Q: The target is the two-component cell cycle response regulator DivK, from Pseudomonadota.

Target sequence: MRKILVIEDNESNMKLASFLLENAGYLVLKATDAELGIELAIKEQPDLILMDVQLPGVDGLQATRVLKENPLTKQIHIIAMTALVMAGDREKIMDAGCNG

Starting minibinder: VRRLLREGRRYLKRMLDEQVKEFPDEETKELKKRLGELIDLLIDEMEEEYGDDDSEEAARVAIRKIRWIPVAIRAIIALHKEEKANQ

Modelled complex:
Amino acid sequence: MRKILVIEDNESNMKLASFLLENAGYLVLKATDAELGIELAIKEQPDLILMDVQLPGVDGLQATRVLKENPLTKQIHIIAMTALVMAGDREKIMDAGCNG
Amino acid sequence: VRRLLREGRRYLKRMLDEQVKEFPDEETKELKKRLGELIDLLIDEMEEEYGDDDSEEAARVAIRKIRWIPVAIRAIIALHKEEKANQ
Repeated sequence: MRKILVIEDNESNMKLASFLLENAGYLVLKATDAELGIELAIKEQPDLILMDVQLPGVDGLQATRVLKENPLTKQIHIIAMTALVMAGDREKIMDAGCNG
Repeated sequence: VRRLLREGRRYLKRMLDEQVKEFPDEETKELKKRLGELIDLLIDEMEEEYGDDDSEEAARVAIRKIRWIPVAIRAIIALHKEEKANQ
């Protein structure tokens, strides 16, 4: 079974992400902060990591760098929410609402 | 918040279609249908919870949740594409 690690501090957002991934047939590993997320990535070796870069404490971008620098986890693909916003996805959602 | 959720739903459905349109096989079509149904379920739940709440806090919560949906969908589709490439 493919494992996906979700790093998110908000319980409601964690439930939303987990619901989608579990319904798609994946095992969801849950971490509420970047340090726990890094520990689980090393220990559980997920196939993919979903990272909320707006975490309290350690910056999610910093956590991403730690994971990419660690030989035990650098091969794991990471999808970051802020990367989607930086690619204009937030504006596309708002534009669809404004253009409607 | 209700208007934001309505436009979010349309965006998510379009984004889903764009992610899978180049893979016209039946397994991918079924995945698209299932993910579309999950999008509707999640947006419907958010409309129930926040639909009549016009506060800025409710809007920020709804936007953050809407942004998480495409992240999860892209992850699902990425792994689906890997499985097909390994056939």

A: Every structure and binding outcome here is predicted, not measured.

Q: Is binding gained or reduced with leucine in place of the binder's Ile66 and phenylalanine in place of Ile76?

A: Greatly reduced, in the prediction, so the start remains the running best. Both sit on the binder's third helix. Ile66 only grazes target Ile93, while Ile76 nestles against target Leu21, Ala24 and Tyr26. The mutant has no reliable bound structure. A phenyl ring may crowd that patch, but the two mutations cannot be judged separately.

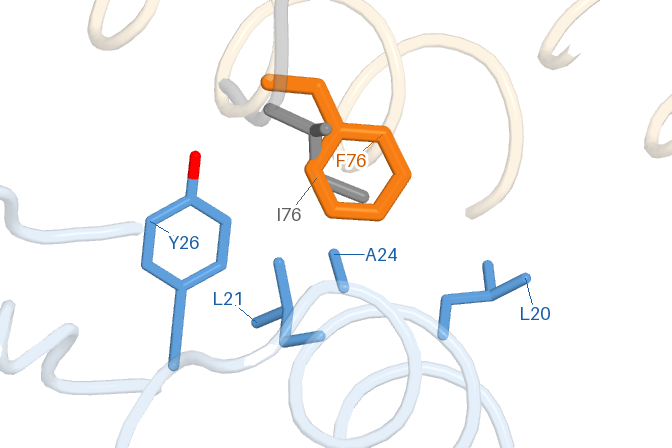
Phenylalanine (orange) in place of Ile76 (gray), with target Leu20, Leu21, Ala24 and Tyr26 (blue). Here and below, any dashes link polar atoms that lie close in one sampled model; some don't hold up in repeat predictions, and the text doesn't count them.

Q: Weaker or stronger: the binder with asparagine in place of Trp68?

A: Predicted weaker. Trp68, on the third helix, hydrogen-bonds to target Glu8 and lies against Asn13, Leu50, Asp52 and Met81. Asparagine gives no dependable placement, probably because a small amide cannot cover the surface that the indole does.

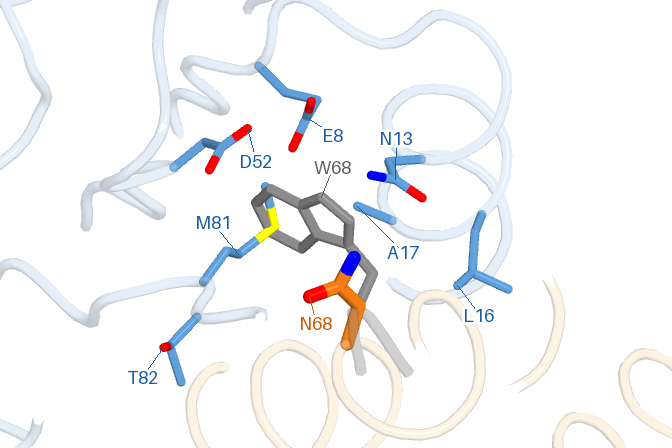
Asparagine in place of Trp68, with target Glu8, Asn13, Asp52 and Met81.

Q: What is expected with tryptophan in place of Glu7, valine in place of Leu41 and histidine in place of Glu83?

A: Binding likely comparable to the running best, which stays. On the first helix, position 7 trades target Ala96 for Lys92. On the second, Val41 keeps the contact with target Phe19, and on the third, His83 is as marginal as the glutamate. Elsewhere, binder Ile63 gains target Ile93, while binder Arg34 loses its hydrogen bond to the backbone of target Asn23.

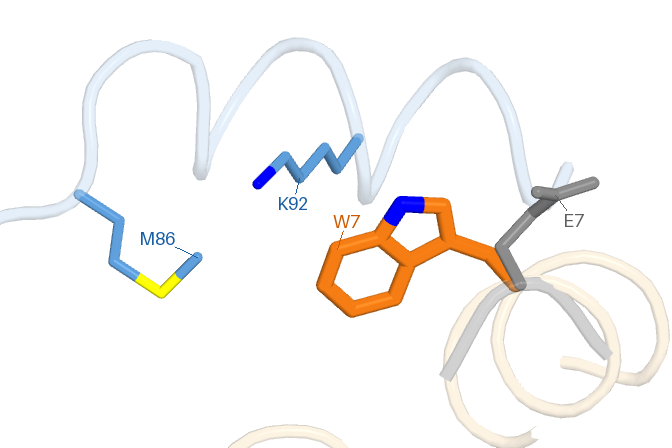
Tryptophan in place of Glu7, the old binder overlaid on the new pose, with target Met86 and Lys92.

Q: Is binding gained or reduced with threonine in place of Arg34 and isoleucine in place of Val71?

A: Reduced, as computed. Arg34, on the second helix, supplies that backbone hydrogen bond, and Val71, on the third, rests on target Leu50 and Met81. Threonine may be too short or isoleucine too bulky, but the new arrangement is too uncertain to tell.

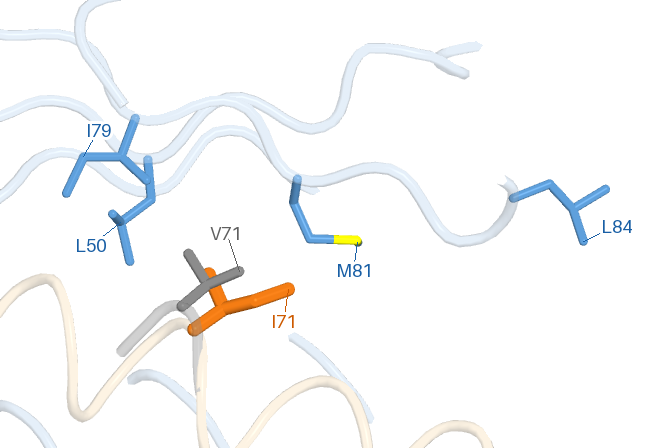
Isoleucine in place of Val71, with target Leu50, Ile79, Met81 and Leu84.

Q: Weaker or stronger: leucine in place of Trp68, with tryptophan in place of Leu79?

A: Much weaker, by prediction, with no convincing complex. Leucine lacks the breadth and hydrogen-bond donor of Trp68. Farther along that helix, Leu79 fits among target Ile4, Tyr26 and Leu48, where tryptophan may be too large. Either mutation could be responsible.

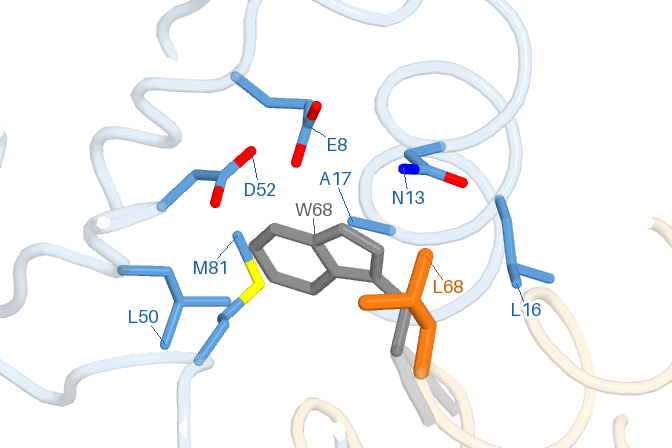
Leucine in place of Trp68, with target Glu8, Asn13, Leu50, Asp52 and Met81.

Q: How should tyrosines in place of Arg64 and Lys65 compare with the running best?

A: Binding is likely impaired. On the third helix, Arg64 forms salt bridges with target Glu8, Asp9 and Asp52, while Lys65 hydrogen-bonds to target Ser12 and leans on Leu16. The mutant cannot be placed reliably. Two rigid rings may suit this largely polar patch less than two flexible chains.

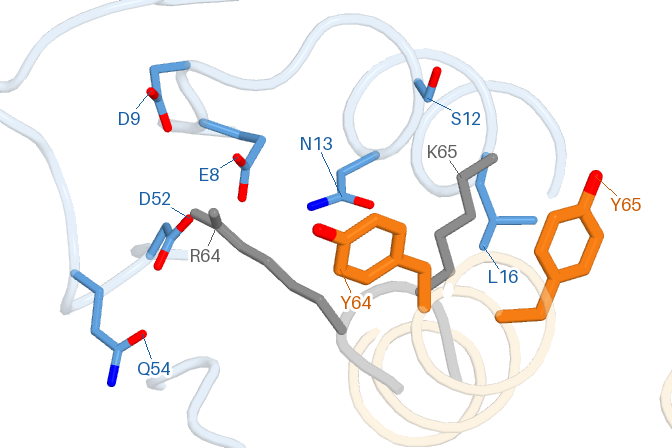
Tyrosines in place of Arg64 and Lys65, with target Glu8, Asp9, Ser12, Leu16 and Asp52.

Q: Is binding gained or reduced with lysine in place of Arg74?

A: Neither; predicted binding is about unchanged, and the mutation is left behind. Arg74, on the third helix, just brushes target Ile79 and lysine makes no lasting contact, so there seems little to lose.

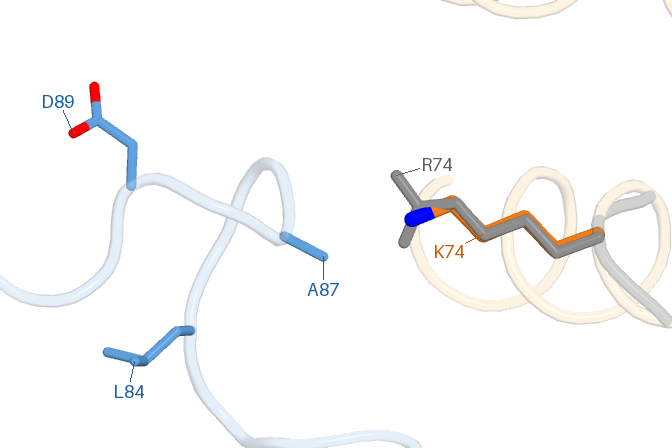
Lysine in place of Arg74, with target Leu84, Ala87 and Asp89.

Q: Weaker or stronger: the binder with lysine in place of Arg64?

A: Neither, as modelled, so arginine stays. Lysine loses the salt bridges but keeps target Met81 and meets Asn13. Those bridges apparently matter less than their appearance suggests.

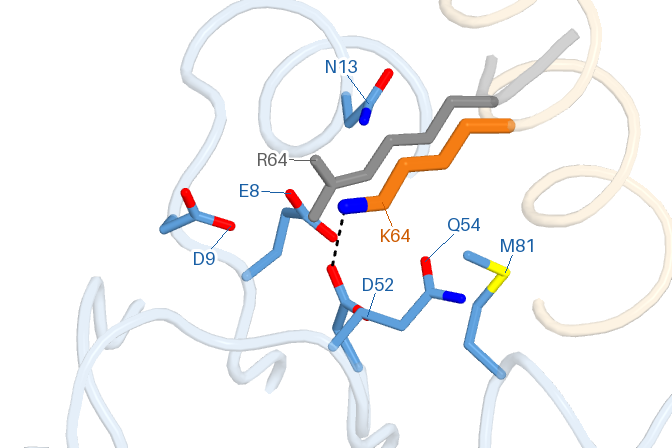
Lysine in place of Arg64, with target Glu8, Asp9, Asn13, Asp52 and Met81.

Q: What is the expected outcome of tryptophan in place of Leu41?

A: Binding is likely impaired. Leu41 lies against target Phe19, and tryptophan yields no trustworthy structure. Since valine keeps that contact in an earlier design, the spot seems to suit a modest aliphatic side chain better than a large ring.

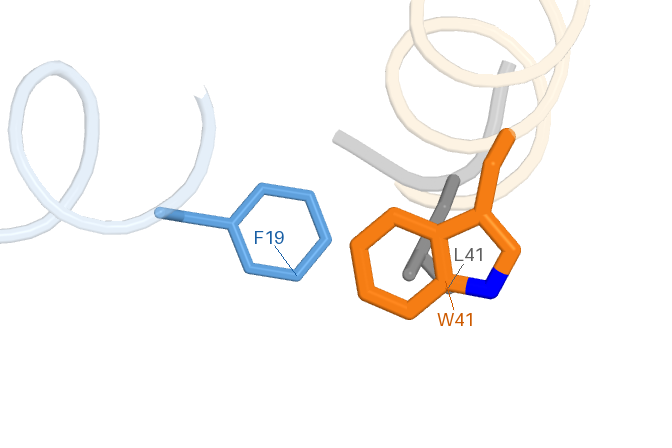
Tryptophan in place of Leu41, with target Phe19.

Q: Is binding gained or reduced with lysine in place of Tyr11, valine in place of Leu38 and glutamine in place of Trp68?

A: Reduced, in the prediction, and the binding mode is unresolved. Tyr11, on the first helix, hydrogen-bonds to target Asp89, and Leu38, on the second, covers target Phe19, Leu20 and Asn23. Losing the indole at 68 fits the earlier setbacks, though the other mutations may contribute.

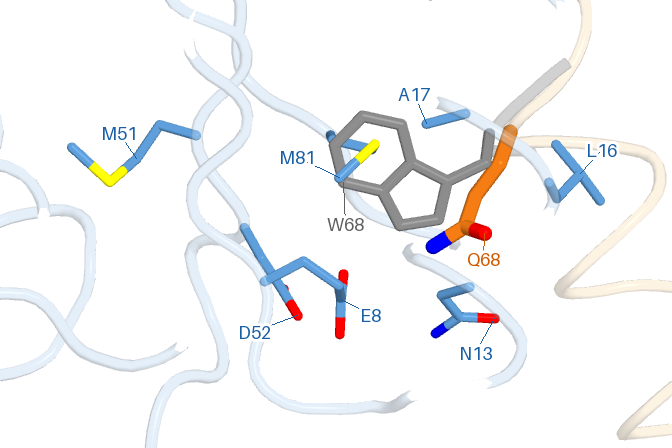
Glutamine in place of Trp68, with target Glu8, Asn13, Asp52 and Met81.

Q: Weaker or stronger: the binder with arginine in place of Leu38?

A: Neither, as computed, and leucine stays. Arginine meets the same target Phe19, Leu20 and Asn23, presumably using its long hydrocarbon stem in leucine's role.

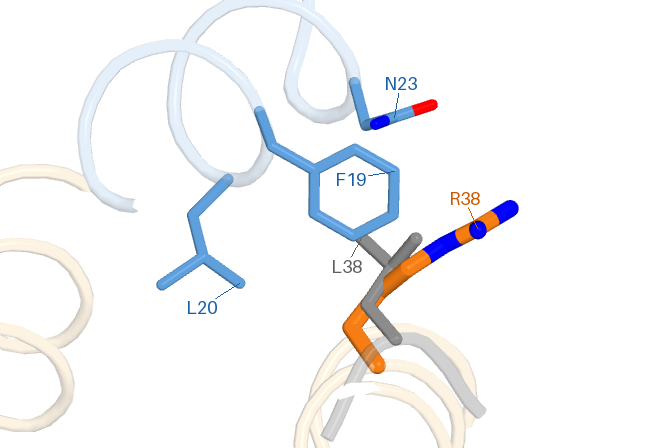
Arginine in place of Leu38, with target Phe19, Leu20 and Asn23.

Q: What is expected of phenylalanine in place of Tyr11 and glutamate in place of Arg74?

A: Binding likely comparable to the running best, still the start. Without the hydroxyl, Phe11 loses the bond to target Asp89, while Glu74 settles against target Ile79. Binder Arg64 also loses its bridge to target Asp52. The changes may offset one another, or each may matter little.

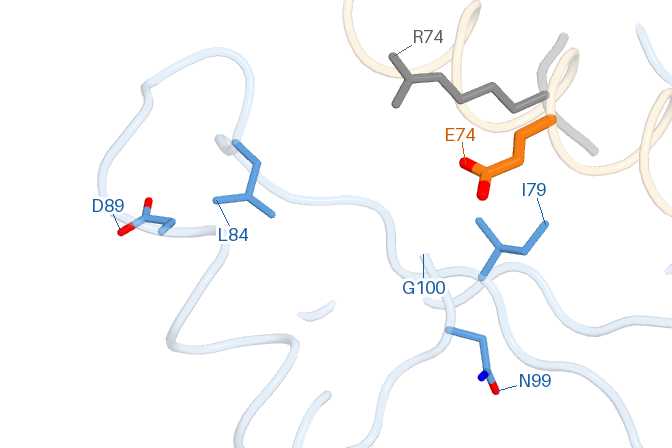
Glutamate in place of Arg74, with target Ile79, Leu84 and Asp89.

Q: Is binding gained or reduced with serine in place of Ala72?

A: Gained, by prediction, and this becomes the running best. Both residues touch target Leu20 from the third helix. Binder Trp68 now also reaches target Val6, while binder Arg64 loses its bridge to target Asp52. The added hydroxyl may shift how the helix sits, but serine's own contacts do not explain the gain.

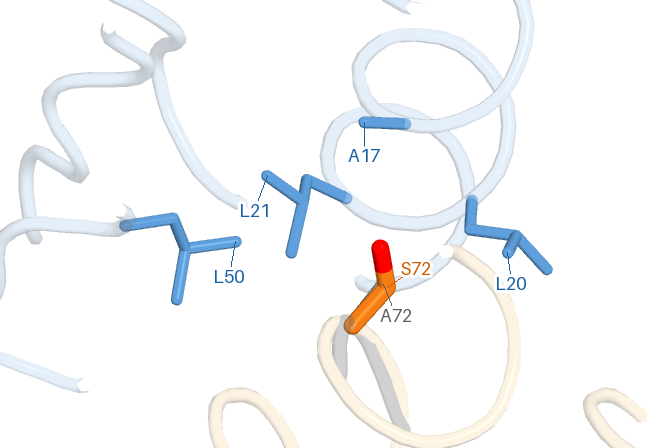
Serine in place of Ala72, with target Ala17, Leu20, Leu21 and Leu50.

Q: Weaker or stronger: lysines in place of Arg3 and Arg14, with glutamate in place of Leu79?

A: Predicted far weaker, with no credible bound structure, so the Ser72 design stands. Both arginines are on the first helix, where Arg3 has no stable contact and Arg14 skims target Ala96. The likeliest cause, though not isolated, is putting a charge at 79 among the target's hydrophobic Ile4, Tyr26 and Leu48.

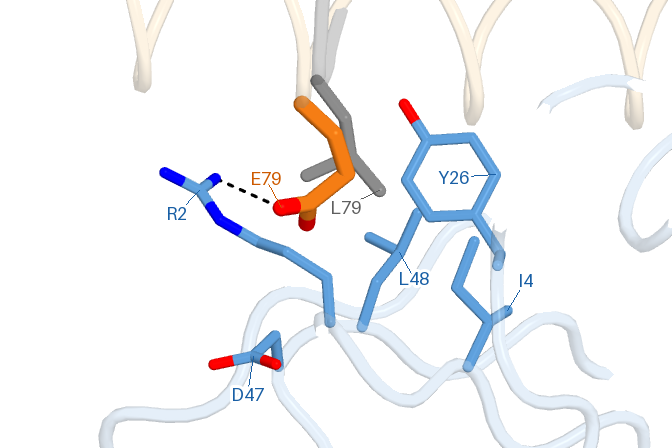
Glutamate in place of Leu79, with target Arg2, Ile4, Tyr26, Asp47 and Leu48.

Q: How should arginine in place of Ile63, glutamate in place of Arg74 and tyrosine in place of Ala78 fare?

A: Binding is likely improved, and all three join Ser72 in the running best. On the third helix, position 63 makes no steady contact either way, Glu74 lies against target Ile79, and Tyr78 reaches target Leu48 and His77, which alanine does not. Binder Arg64 regains its bridge to target Asp52. The ring's added coverage is a plausible cause, but no design tests it alone.

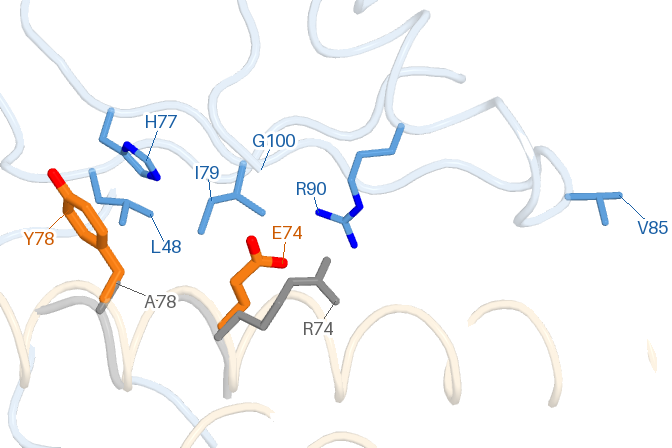
Glutamate in place of Arg74 and tyrosine in place of Ala78, with target Leu48, His77 and Ile79.

Q: Is binding gained or reduced with tryptophan in place of Tyr11?

A: Neither, as modelled, so tyrosine stays. In this background neither ring holds a target contact, which may explain the indifference. Binder Leu42 picks up target Leu16, without evident benefit.

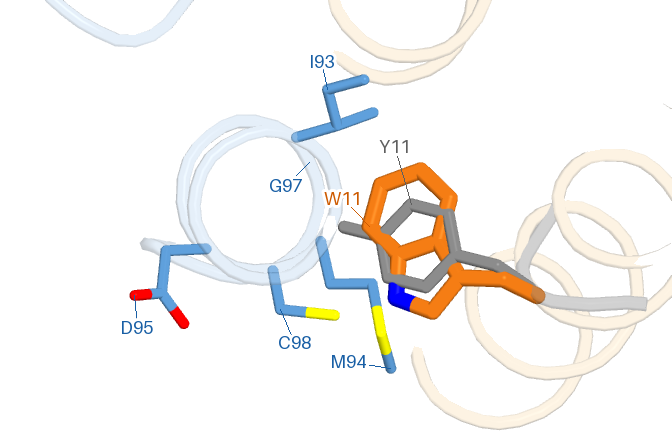
Tryptophan in place of Tyr11, the old binder overlaid on the new pose, with target Ile93, Met94 and Asp95.

Q: Weaker or stronger: the binder with histidine in place of Arg64?

A: Neither, in the prediction, and arginine is kept. Histidine exchanges the salt bridge with target Asp52 for a hydrogen bond to Asn13 and contact with Met81. As with lysine, the bridge looks replaceable.

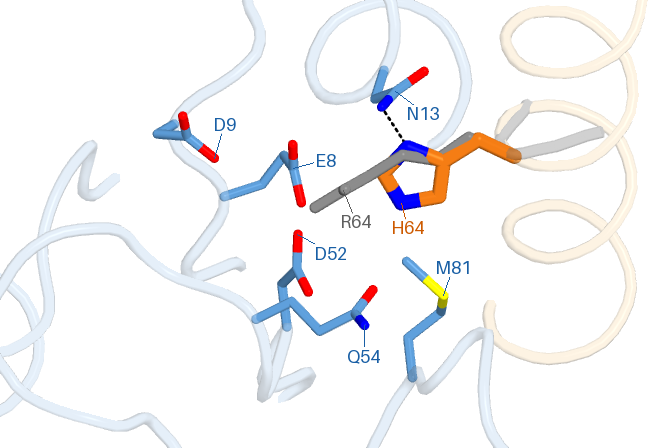
Histidine in place of Arg64, with target Asn13, Asp52 and Met81.

Q: What is the expected outcome of aspartate in place of Glu74?

A: Likely comparable to the running best, which keeps glutamate. The shorter side chain hardly reaches target Ile79, suggesting that this contact contributes little.

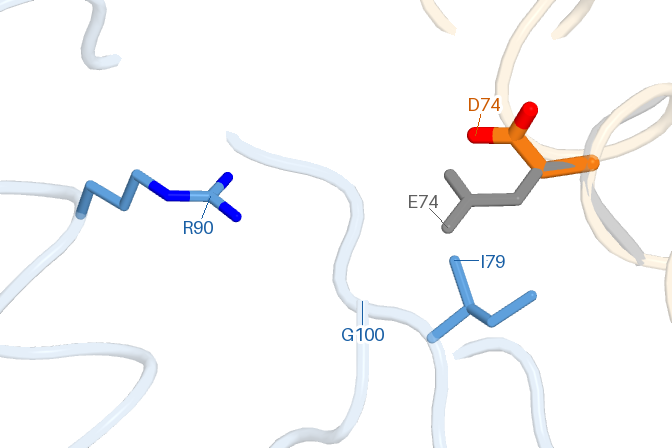
Aspartate in place of Glu74, with target Ile79, Arg90 and Gly100.

Q: Is binding gained or reduced with glutamine in place of Arg67 and alanine in place of Pro70?

A: Gained by a large predicted margin, and both are kept. Gln67 touches target Met81 as arginine does, and neither residue at 70 has a steady contact. Elsewhere, binder Leu4 gains target Ile93, Leu42 gains target Leu16, Val71 moves from target Leu50 to Ile79, and Ile76 loses target Leu20. Proline disrupts helical hydrogen bonding, so removing it may let the third helix seat better, but the credit belongs to the pair.

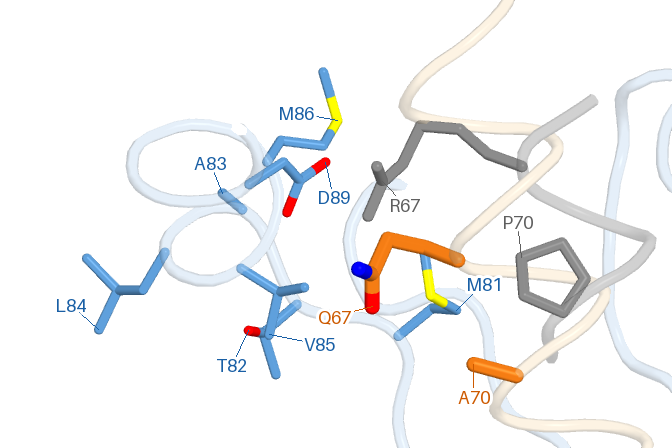
Glutamine in place of Arg67 and alanine in place of Pro70, with target Met81, Leu84, Val85 and Asp89.

Q: Which design is best overall?

A: That one, predicted to bind far better than the start. It carries Arg63, Gln67, Ala70, Ser72, Glu74 and Tyr78.

Final sequence: VRRLLREGRRYLKRMLDEQVKEFPDEETKELKKRLGELIDLLIDEMEEEYGDDDSEEAARVARRKIQWIAVSIEAIIYLHKEEKANQ

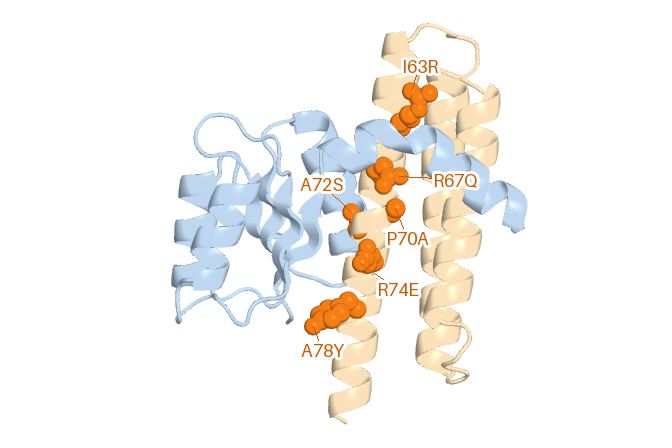
The whole final complex, target pale blue and binder pale orange, with side chains that differ from the start as orange spheres.

Q: What does this target want from a binder?

A: The predictions favor a largely hydrophobic face on the third helix. Trp68 spreads a broad ring across target Val6, Leu50, Met81 and their polar neighbors. Aliphatic Ile69, Val71, Ala75, Ile76 and Leu79 extend that face, while Leu38, Leu41 and Leu42 of the second helix cover target Leu16, Phe19 and Leu20. At the edges, binder Lys65 bonds to target Ser12, and binder Glu82 and Glu83 pair with target Arg2.

They also favor serine at 72, glutamine at 67 together with alanine at 70, and tyrosine at 78 alongside Arg63 and Glu74. Position 64 accepts arginine, lysine or histidine, 38 accepts arginine, and 74 takes either charge.

They disfavor shrinking Trp68 or putting tryptophan at 41. On the less certain evidence of combined mutations, they also argue against phenylalanine at 76, paired tyrosines at 64 and 65, threonine at 34 with isoleucine at 71, and a bulky ring or negative charge at 79.